# Designing a minibinder for a YceI-like protein

The target is a YceI-like domain-containing protein from Bacteroidota. Its binding site spans several strands and adjoining loops.

Target sequence: MKKTVFFIALLLLTAYSLHAQDLQLTRNGQISFFSSTPVEDIKASNNEVSSVLNTKTGSLQFVVLIKGFQFRKAAMQDHFNRKEYLDSDKFPKSEFKGTVSDISKVNFKKDGTYPVTVEGNLTLHGVSNKIKVPGTITVKAGKISAASKFTIKLADYNITVPAIVSSKIAESVEITVNCNYEPYQPKS

Starting 67-residue minibinder: EEKKKYFKIEEKDGTFYVYFYVDGKLYAKYTFSEFVERFEDYDFELLELYDKDDDFYIVFKRRKRRR

The two are predicted to dock like this:
């Protein structure tokens, strides 16, 4: 009887510990955007993106600090953060909160690249919209990475460009996401 | 001498929370979004010195300056 109770308690403790080890974390994720206009191509990257993924539940969150976007031309970076565009002093971050709806298709113990669907709310410029986008999760030698590419419309986030300059500033942008995660392993 | 400071990250019902402890007592609770913004200027490494009291040492370093 005591041995049976001990086994049940041990199984519960090990199961709890395994669930606590399901989190994947990064503060060095990469998000870039690309916009092509008849006049010029606009590209920026942010390499300090924070993300957390629960591999068991599929819960996923990204937090992007807008002032972390880097442009090749410093003048573009300054304009990007100004009140007329992203207004990054008022809206310092963009967020995604959602799930990998088909996380169960990913075998985290087997190397491979697994197509997934990500669904949730993207908040940008103080505006939240539901999005559903394709992505991949790659497992390689115990390391987990995630990638996605999708398009947003600036008007959907109340980012308005003046009509006189609209041909020089794209109204849609292509977002590319690449994150290499590390396991979060608290000890108890 | 030096106070022990550490974070724990947990997910509950689709929301990620970050719990900040000082000397084993809960000092602050953040959502993941709040945590990222509040500590934006710091790199940190979670160093775990496990014992039964869950004591950790957190090294806070300022991020490298932009160009």
């Amino acid at each position: 009887m005591k041995k049976t109770v001990f086994f049940i308690a041990l199984l519960l403790l090990t199961a709890y510990s395994l669930h606590a080890q399901d989190l994947q974390l990064t503060r060095n994720g990469q998000i870039s955007f690309f916009s092509s206009t008849p006049v010029e191509d606009i590209k920026a990257s942010n390499n300090e993106v924070s993300s957390v993924l629960n591999t068991k539940t599929g819960s996923l969150q990204f937090v992007v600090l807008i002032k972390g976007f880097q442009f090749r031309k410093a003048a573009m970076q300054d304009h990007f953060n100004r009140k007329e565009y992203l207004d990054s002093d008022k809206f310092p971050k963009s967020e995604f909160k959602g799930t990998v709806s088909d996380i169960s298709k990913v075998n985290f113990k087997k190397d491979g690249t697994y197509p997934v669907t990500v669904e949730g709310n993207l908040t940008l410029h103080g505006v939240s919209n539901k999005i559903k986008v394709p992505g991949t999760i790659t497992v390689k030698a115990g390391k987990i990475s995630a990638a996605s590419k999708f398009t947003i419309k600036l008007a959907d986030y109340n980012i308005t460009v003046p009509a006189i300059v609209s041909s020089k500033i794209a109204e849609s942008v292509e977002i590319t996401v690449n994150c290499n995660y590390e396991p979060y392993q608290p000890k108890s | 001498e030096e106070k022990k400071k550490y974070f724990k990250i947990e997910e509950k019902d689709g929301t990620f929370y970050v719990y900040f402890y000082v000397d084993g007592k809960l000092y602050a609770k953040y959502t993941f979004s709040e945590f990222v913004e509040r500590f934006e200027d710091y790199d940190f490494e979670l160093l775990e010195l496990y014992d039964k009291d869950d004591d950790f040492y957190i090294v806070f370093k300022r991020r490298k300056r932009r160009r």

All structures and binding effects here are computed, and only experiments could confirm them. Substituted residues always belong to the binder, and the residues they contact belong to the target.

## Design 1

Lys8 grazes Tyr184, while Glu11 hydrogen-bonds to Asn54, Thr57 and Ser59. If I introduce serine in place of Lys8 and lysine in place of Glu11, does binding go down?

Prediction: Yes, it drops sharply. No reliable pose emerges. Lysine cannot accept glutamate's hydrogen bonds, a plausible cause, though neither substitution is tested alone.

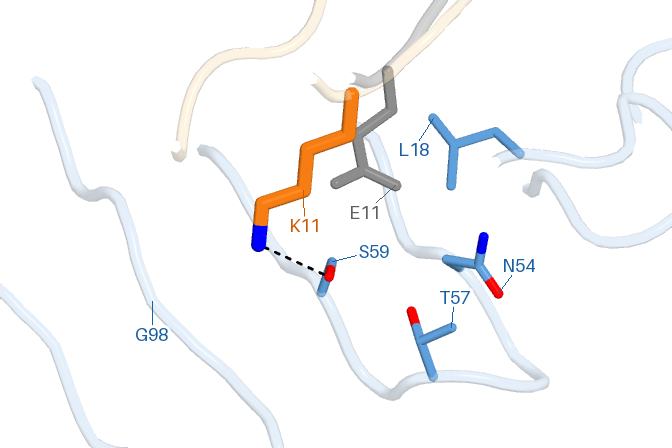
Lysine (orange) in place of Glu11 (gray), with target Asn54, Thr57 and Ser59 (blue). Here and below, any dashes link polar atoms that lie close in one sampled model; the description keeps to bonds found in a majority of the models.

## Design 2

Helix residue Ser33 hydrogen-bonds to Lys93 and Glu95; Asp54 has no lasting contact. Would methionine in place of Ser33 and serine in place of Asp54 improve on the running best?

Prediction: No, a step backward. The binder's placement becomes uncertain, perhaps because methionine lacks serine's small hydrogen-bonding hydroxyl.

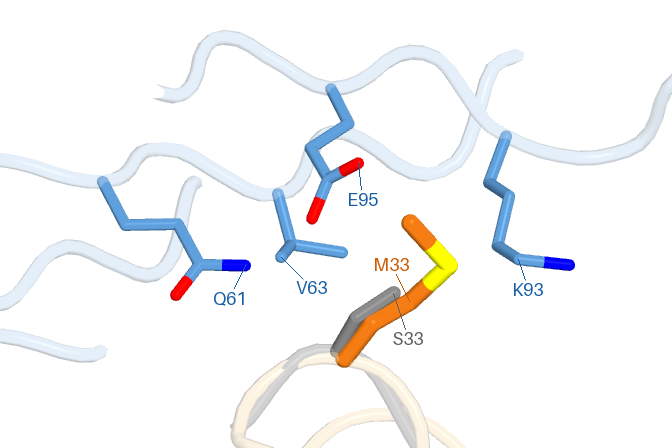
Methionine in place of Ser33, near target Lys93 and Glu95.

## Design 3

Glu34 brushes Lys93, and Phe56 brushes Lys187. Is binding worse or better with glutamine in place of Glu34 and tyrosine in place of Phe56?

Prediction: Neither; about unchanged. The binder shifts, and Tyr56 gains a backbone hydrogen bond with Tyr184 and rests against Gln185 and Pro186. These contacts bring no clear benefit, so the starting design stays.

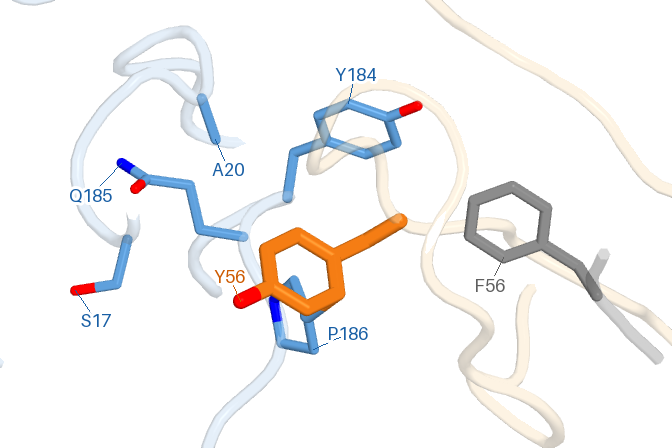
Tyrosine in place of Phe56, overlaid near target Tyr184, Gln185 and Pro186.

## Design 4

Tyr42 makes a backbone hydrogen bond with Arg27; binder Glu48 has no steady partner. If I introduce methionine in place of Tyr42 and aspartate in place of Glu48, does binding go down?

Prediction: Yes, it drops. No dependable pose remains, and the earlier contacts do not explain why.

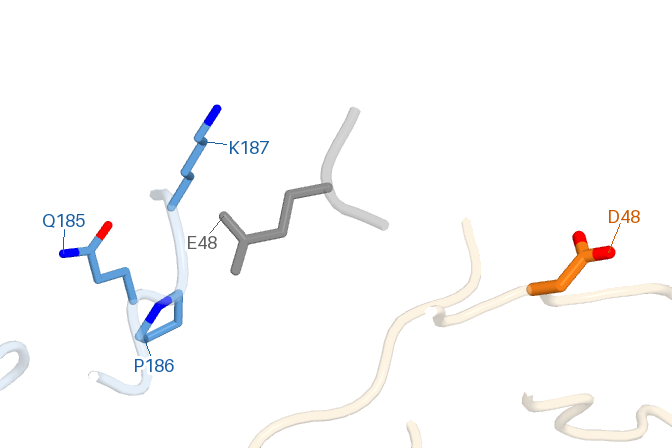
Aspartate in place of binder Glu48, on the earlier pose near target Gln185, Pro186 and Lys187.

## Design 5

Glu11 bonds to Asn54, Thr57 and Ser59, binder Glu48 lacks a partner, and Phe56 grazes Lys187. Would leucine in place of Glu11, aspartate in place of Glu48 and tyrosine in place of Phe56 be an improvement?

Prediction: No, a step backward. The pose is unresolved. Leucine, like lysine, cannot replace glutamate's hydrogen bonds, although Asp48 also recurs from an earlier setback.

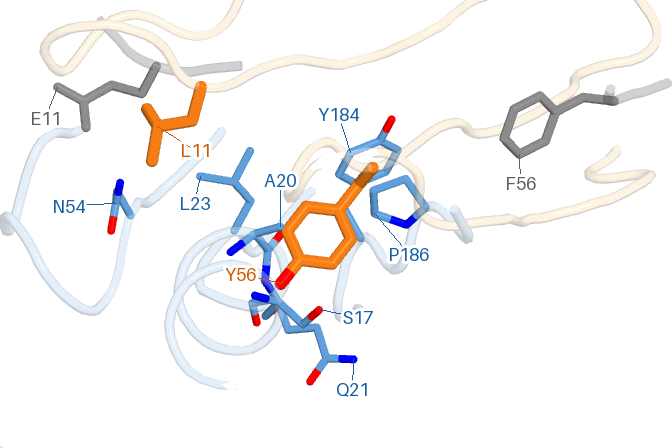
Leucine in place of Glu11 and tyrosine in place of Phe56, on the earlier pose with target Asn54 and Tyr184.

## Design 6

Glu11 bonds to Asn54, Thr57 and Ser59, Val36 sits against Ser50 and Val63, and Glu37 forms a salt bridge with Lys93. Is binding worse or better with lysine in place of Glu11, arginine in place of Val36 and glutamine in place of Glu37?

Prediction: Much worse. No convincing complex forms. Arginine may crowd a nonpolar contact and glutamine cannot keep the salt bridge, but losing Glu11 might suffice.

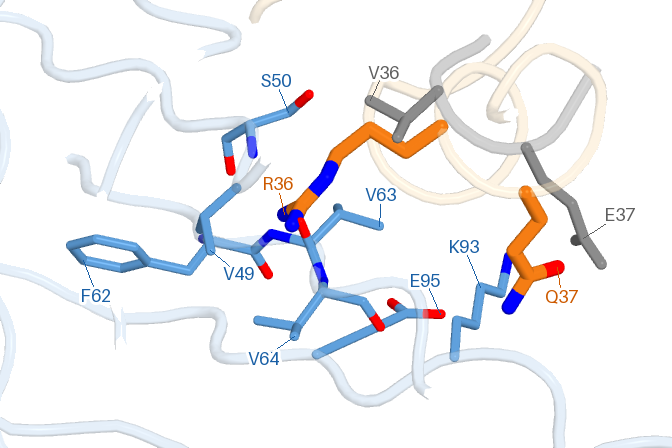
Arginine in place of Val36 and glutamine in place of Glu37, on the earlier pose near target Ser50, Val63 and Lys93.

## Design 7

Lys8 skims Tyr184, while Phe16 nestles among Leu23, Val52, Asn54, Ser59 and Leu60. If I introduce glycine in place of Lys8 and isoleucine in place of Phe16, does binding go down?

Prediction: Yes, it drops. The binder cannot be placed reliably. Isoleucine may cover this patch less well than a ring, and glycine may loosen the first strand.

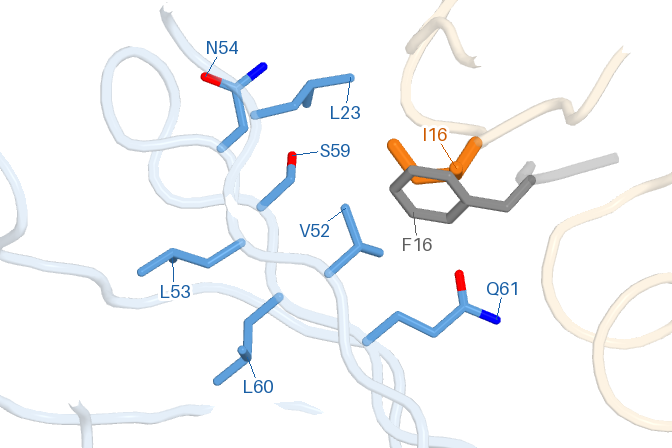
Isoleucine in place of Phe16, among target Leu23, Val52 and Leu60.

## Design 8

On the binder's fifth strand, Phe56 grazes Lys187 and Ile58 has no lasting contact. Would proline in place of Phe56 and leucine in place of Ile58 improve on the running best?

Prediction: Yes, a large improvement, and both carry forward. The pose shifts, setting Pro56 against Tyr184 and Gln185, and Leu58 against Leu25 and Tyr184. Binder Val36 also reaches Leu65. Together the substitutions probably bury more nonpolar surface around the target's tyrosine.

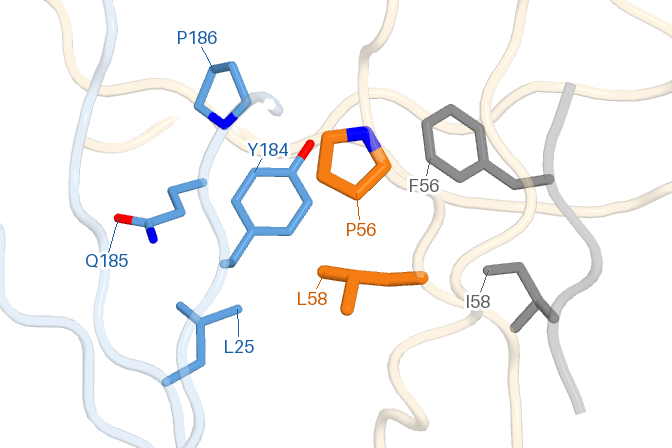
Proline in place of Phe56 and leucine in place of Ile58, overlaid near target Leu25 and Tyr184.

## Design 9

Asp43 hydrogen-bonds to Asn28. Arg63 bonds to Asn28 and the Arg27 backbone, and forms a salt bridge with target Glu48. Is binding worse or better with glutamate in place of Asp43 and valine in place of Arg63?

Prediction: Worse. Neither new loop residue keeps a steady contact. Losing these polar links seems to outweigh any relief of repulsion between binder Arg63 and target Arg27.

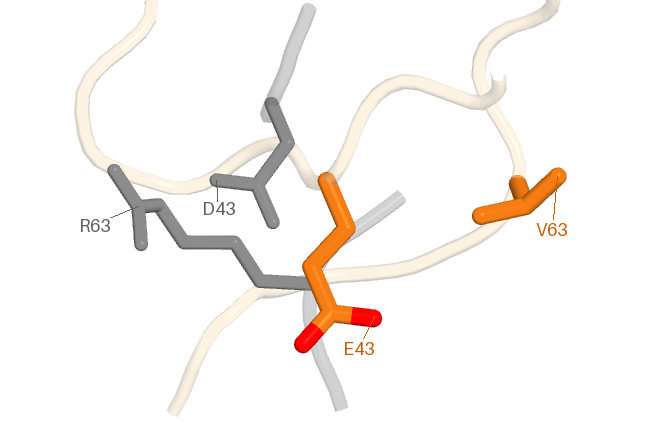
Glutamate in place of Asp43 and valine in place of Arg63, overlaid with no target residue nearby.

## Design 10

Leu46 brushes Pro183 and Tyr184; Arg63 engages target Arg27, Asn28 and Glu48. If I introduce proline in place of Leu46 and valine in place of Arg63, does binding go down?

Prediction: Yes, it drops. Both positions lose contact. Arginine's missing bonds may matter again, while proline could distort the fourth strand.

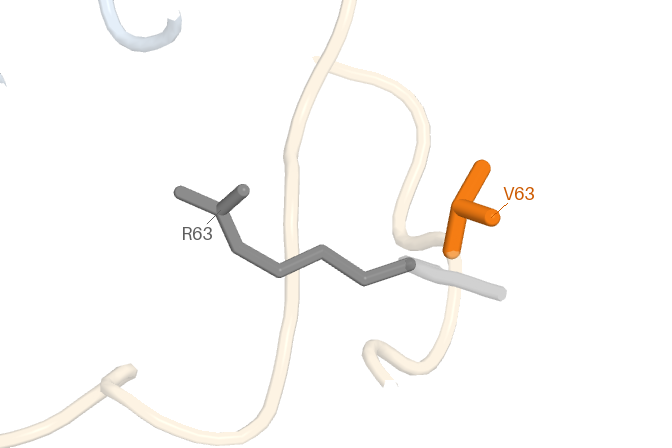
Valine in place of Arg63, overlaid with no target residue close enough to draw.

## Design 11

Glu10 grazes Gln21 and Leu23, Phe35 leans on Arg27, and Tyr42 makes a backbone hydrogen bond with it. Would isoleucine in place of Glu10, tryptophan in place of Phe35 and methionine in place of Tyr42 be an improvement?

Prediction: No, a step backward. Ile10 loses contact, Trp35 additionally reaches Leu25, and Met42 keeps the backbone bond. Binder Val36, Asp43 and Arg63 lose interactions, possibly because the larger ring disturbs the fit.

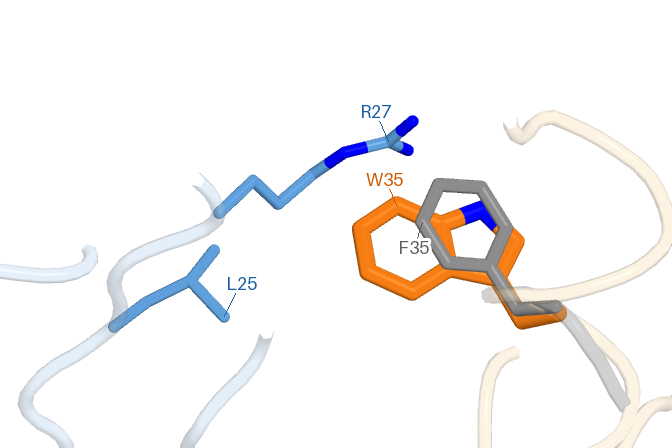
Tryptophan in place of Phe35, beside target Leu25 and Arg27.

## Design 12

Phe32 covers Ser50, Ser51, Val52, Gln61 and Val63, while Ser33 bonds to Lys93 and Glu95. Is binding worse or better with threonine in place of Phe32 and histidine in place of Ser33?

Prediction: Much worse. No trustworthy pose appears. Threonine probably leaves a gap, and histidine, like methionine earlier, may be too bulky for serine's spot.

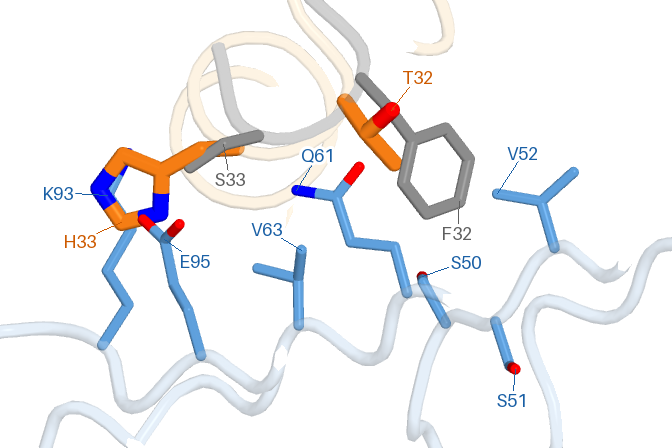
Threonine in place of Phe32 and histidine in place of Ser33, on the earlier pose near target Val52, Val63 and Glu95.

## Design 13

Glu10 skims Gln21 and Leu23, Phe44 rests on Arg27, and Leu49 has no steady partner. If I introduce methionine in place of Glu10, tyrosine in place of Phe44 and glutamate in place of Leu49, does binding go down?

Prediction: No, it goes up, and all three are kept. Met10 only brushes Gln21, Tyr44 grazes Arg27, and Glu49 has no lasting contact. Binder Phe32 gains Leu25, but some links to Arg27 and Asn28 disappear, so the contacts leave the gain unexplained.

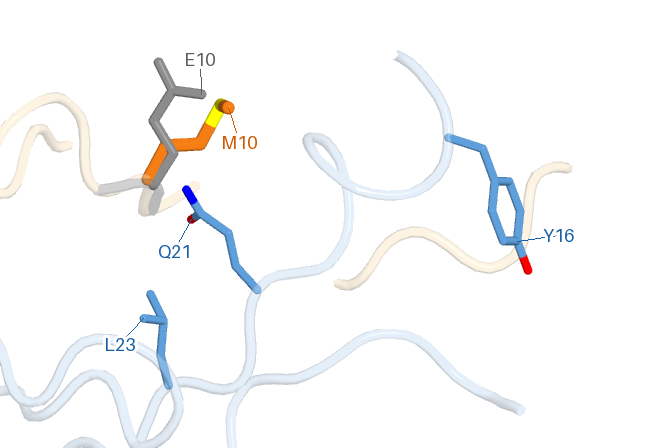
Methionine in place of Glu10, near target Gln21 and Leu23.

## Design 14

Neither Leu46 nor Arg66 now holds a steady contact. Would proline in place of Leu46 and lysine in place of Arg66 improve on the running best?

Prediction: No, a step backward. Pro46 meets Pro186 and Lys66 forms a salt bridge with target Glu48, but backbone bonds to Gln21 and Lys187 vanish. Proline lacks an amide hydrogen and may again unsettle its strand.

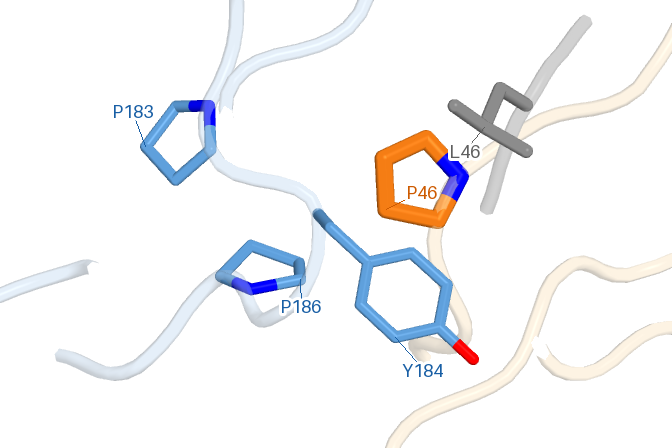
Proline in place of Leu46, overlaid near target Pro183, Tyr184 and Pro186.

## Design 15

Ile9 lies against Leu23, Leu25 and Tyr184, with a backbone hydrogen bond to the last; Arg66 lacks a steady partner. Is binding worse or better with valine in place of Ile9 and lysine in place of Arg66?

Prediction: Better, and both are kept. Val9 retains only its packing against Leu23 and Tyr184, and Lys66 makes no lasting contact. Binder Asp53 and Asp55 gain hydrogen bonds to Lys187. The smaller valine may let the binder settle differently, though its effect is not isolated.

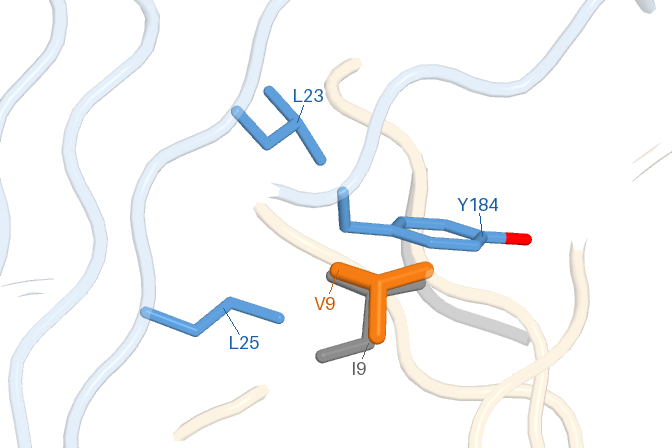
Valine in place of Ile9, with target Leu23, Leu25 and Tyr184.

## What the target wants

Design 15 is the overall best, predicted to bind far better than the start, with a confidently modelled interface. It carries Val9, Met10, Tyr44, Glu49, Pro56, Leu58 and Lys66.

Final sequence: EEKKKYFKVMEKDGTFYVYFYVDGKLYAKYTFSEFVERFEDYDYELLEEYDKDDDPYLVFKRRKRKR

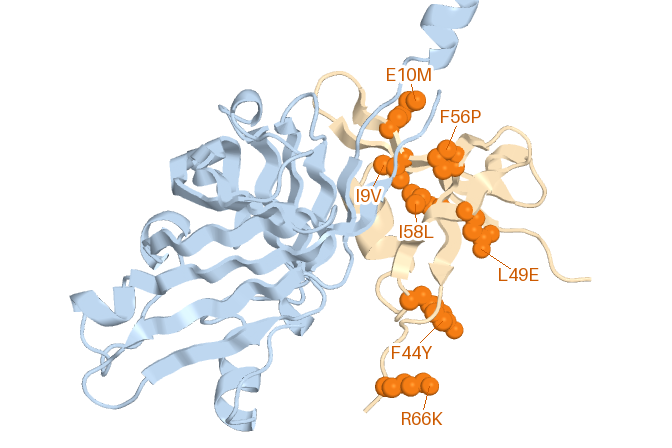
The final complex, with the target pale blue, the binder pale orange and substituted side chains as orange spheres.

The predictions favor aromatic rings at binder positions 16 and 32 over the target strands around Val52, with a small nonpolar residue at 36. Around target Tyr184 they favor compact nonpolar side chains: Val9, Pro56 and Leu58.

They also favor keeping the binder's polar partners: Glu11 for target Asn54, Thr57 and Ser59, Ser33 for Lys93 and Glu95, and Glu37 for Lys93. Binder Arg63 seems worth retaining, although it is not among the final contacts.

Because substitutions come in groups, the cautions are inferences: avoid removing the acid at 11, shrinking the rings at 16 and 32, enlarging 33 or 36, and placing proline at 46. Extra contacts alone do not ensure better predicted binding.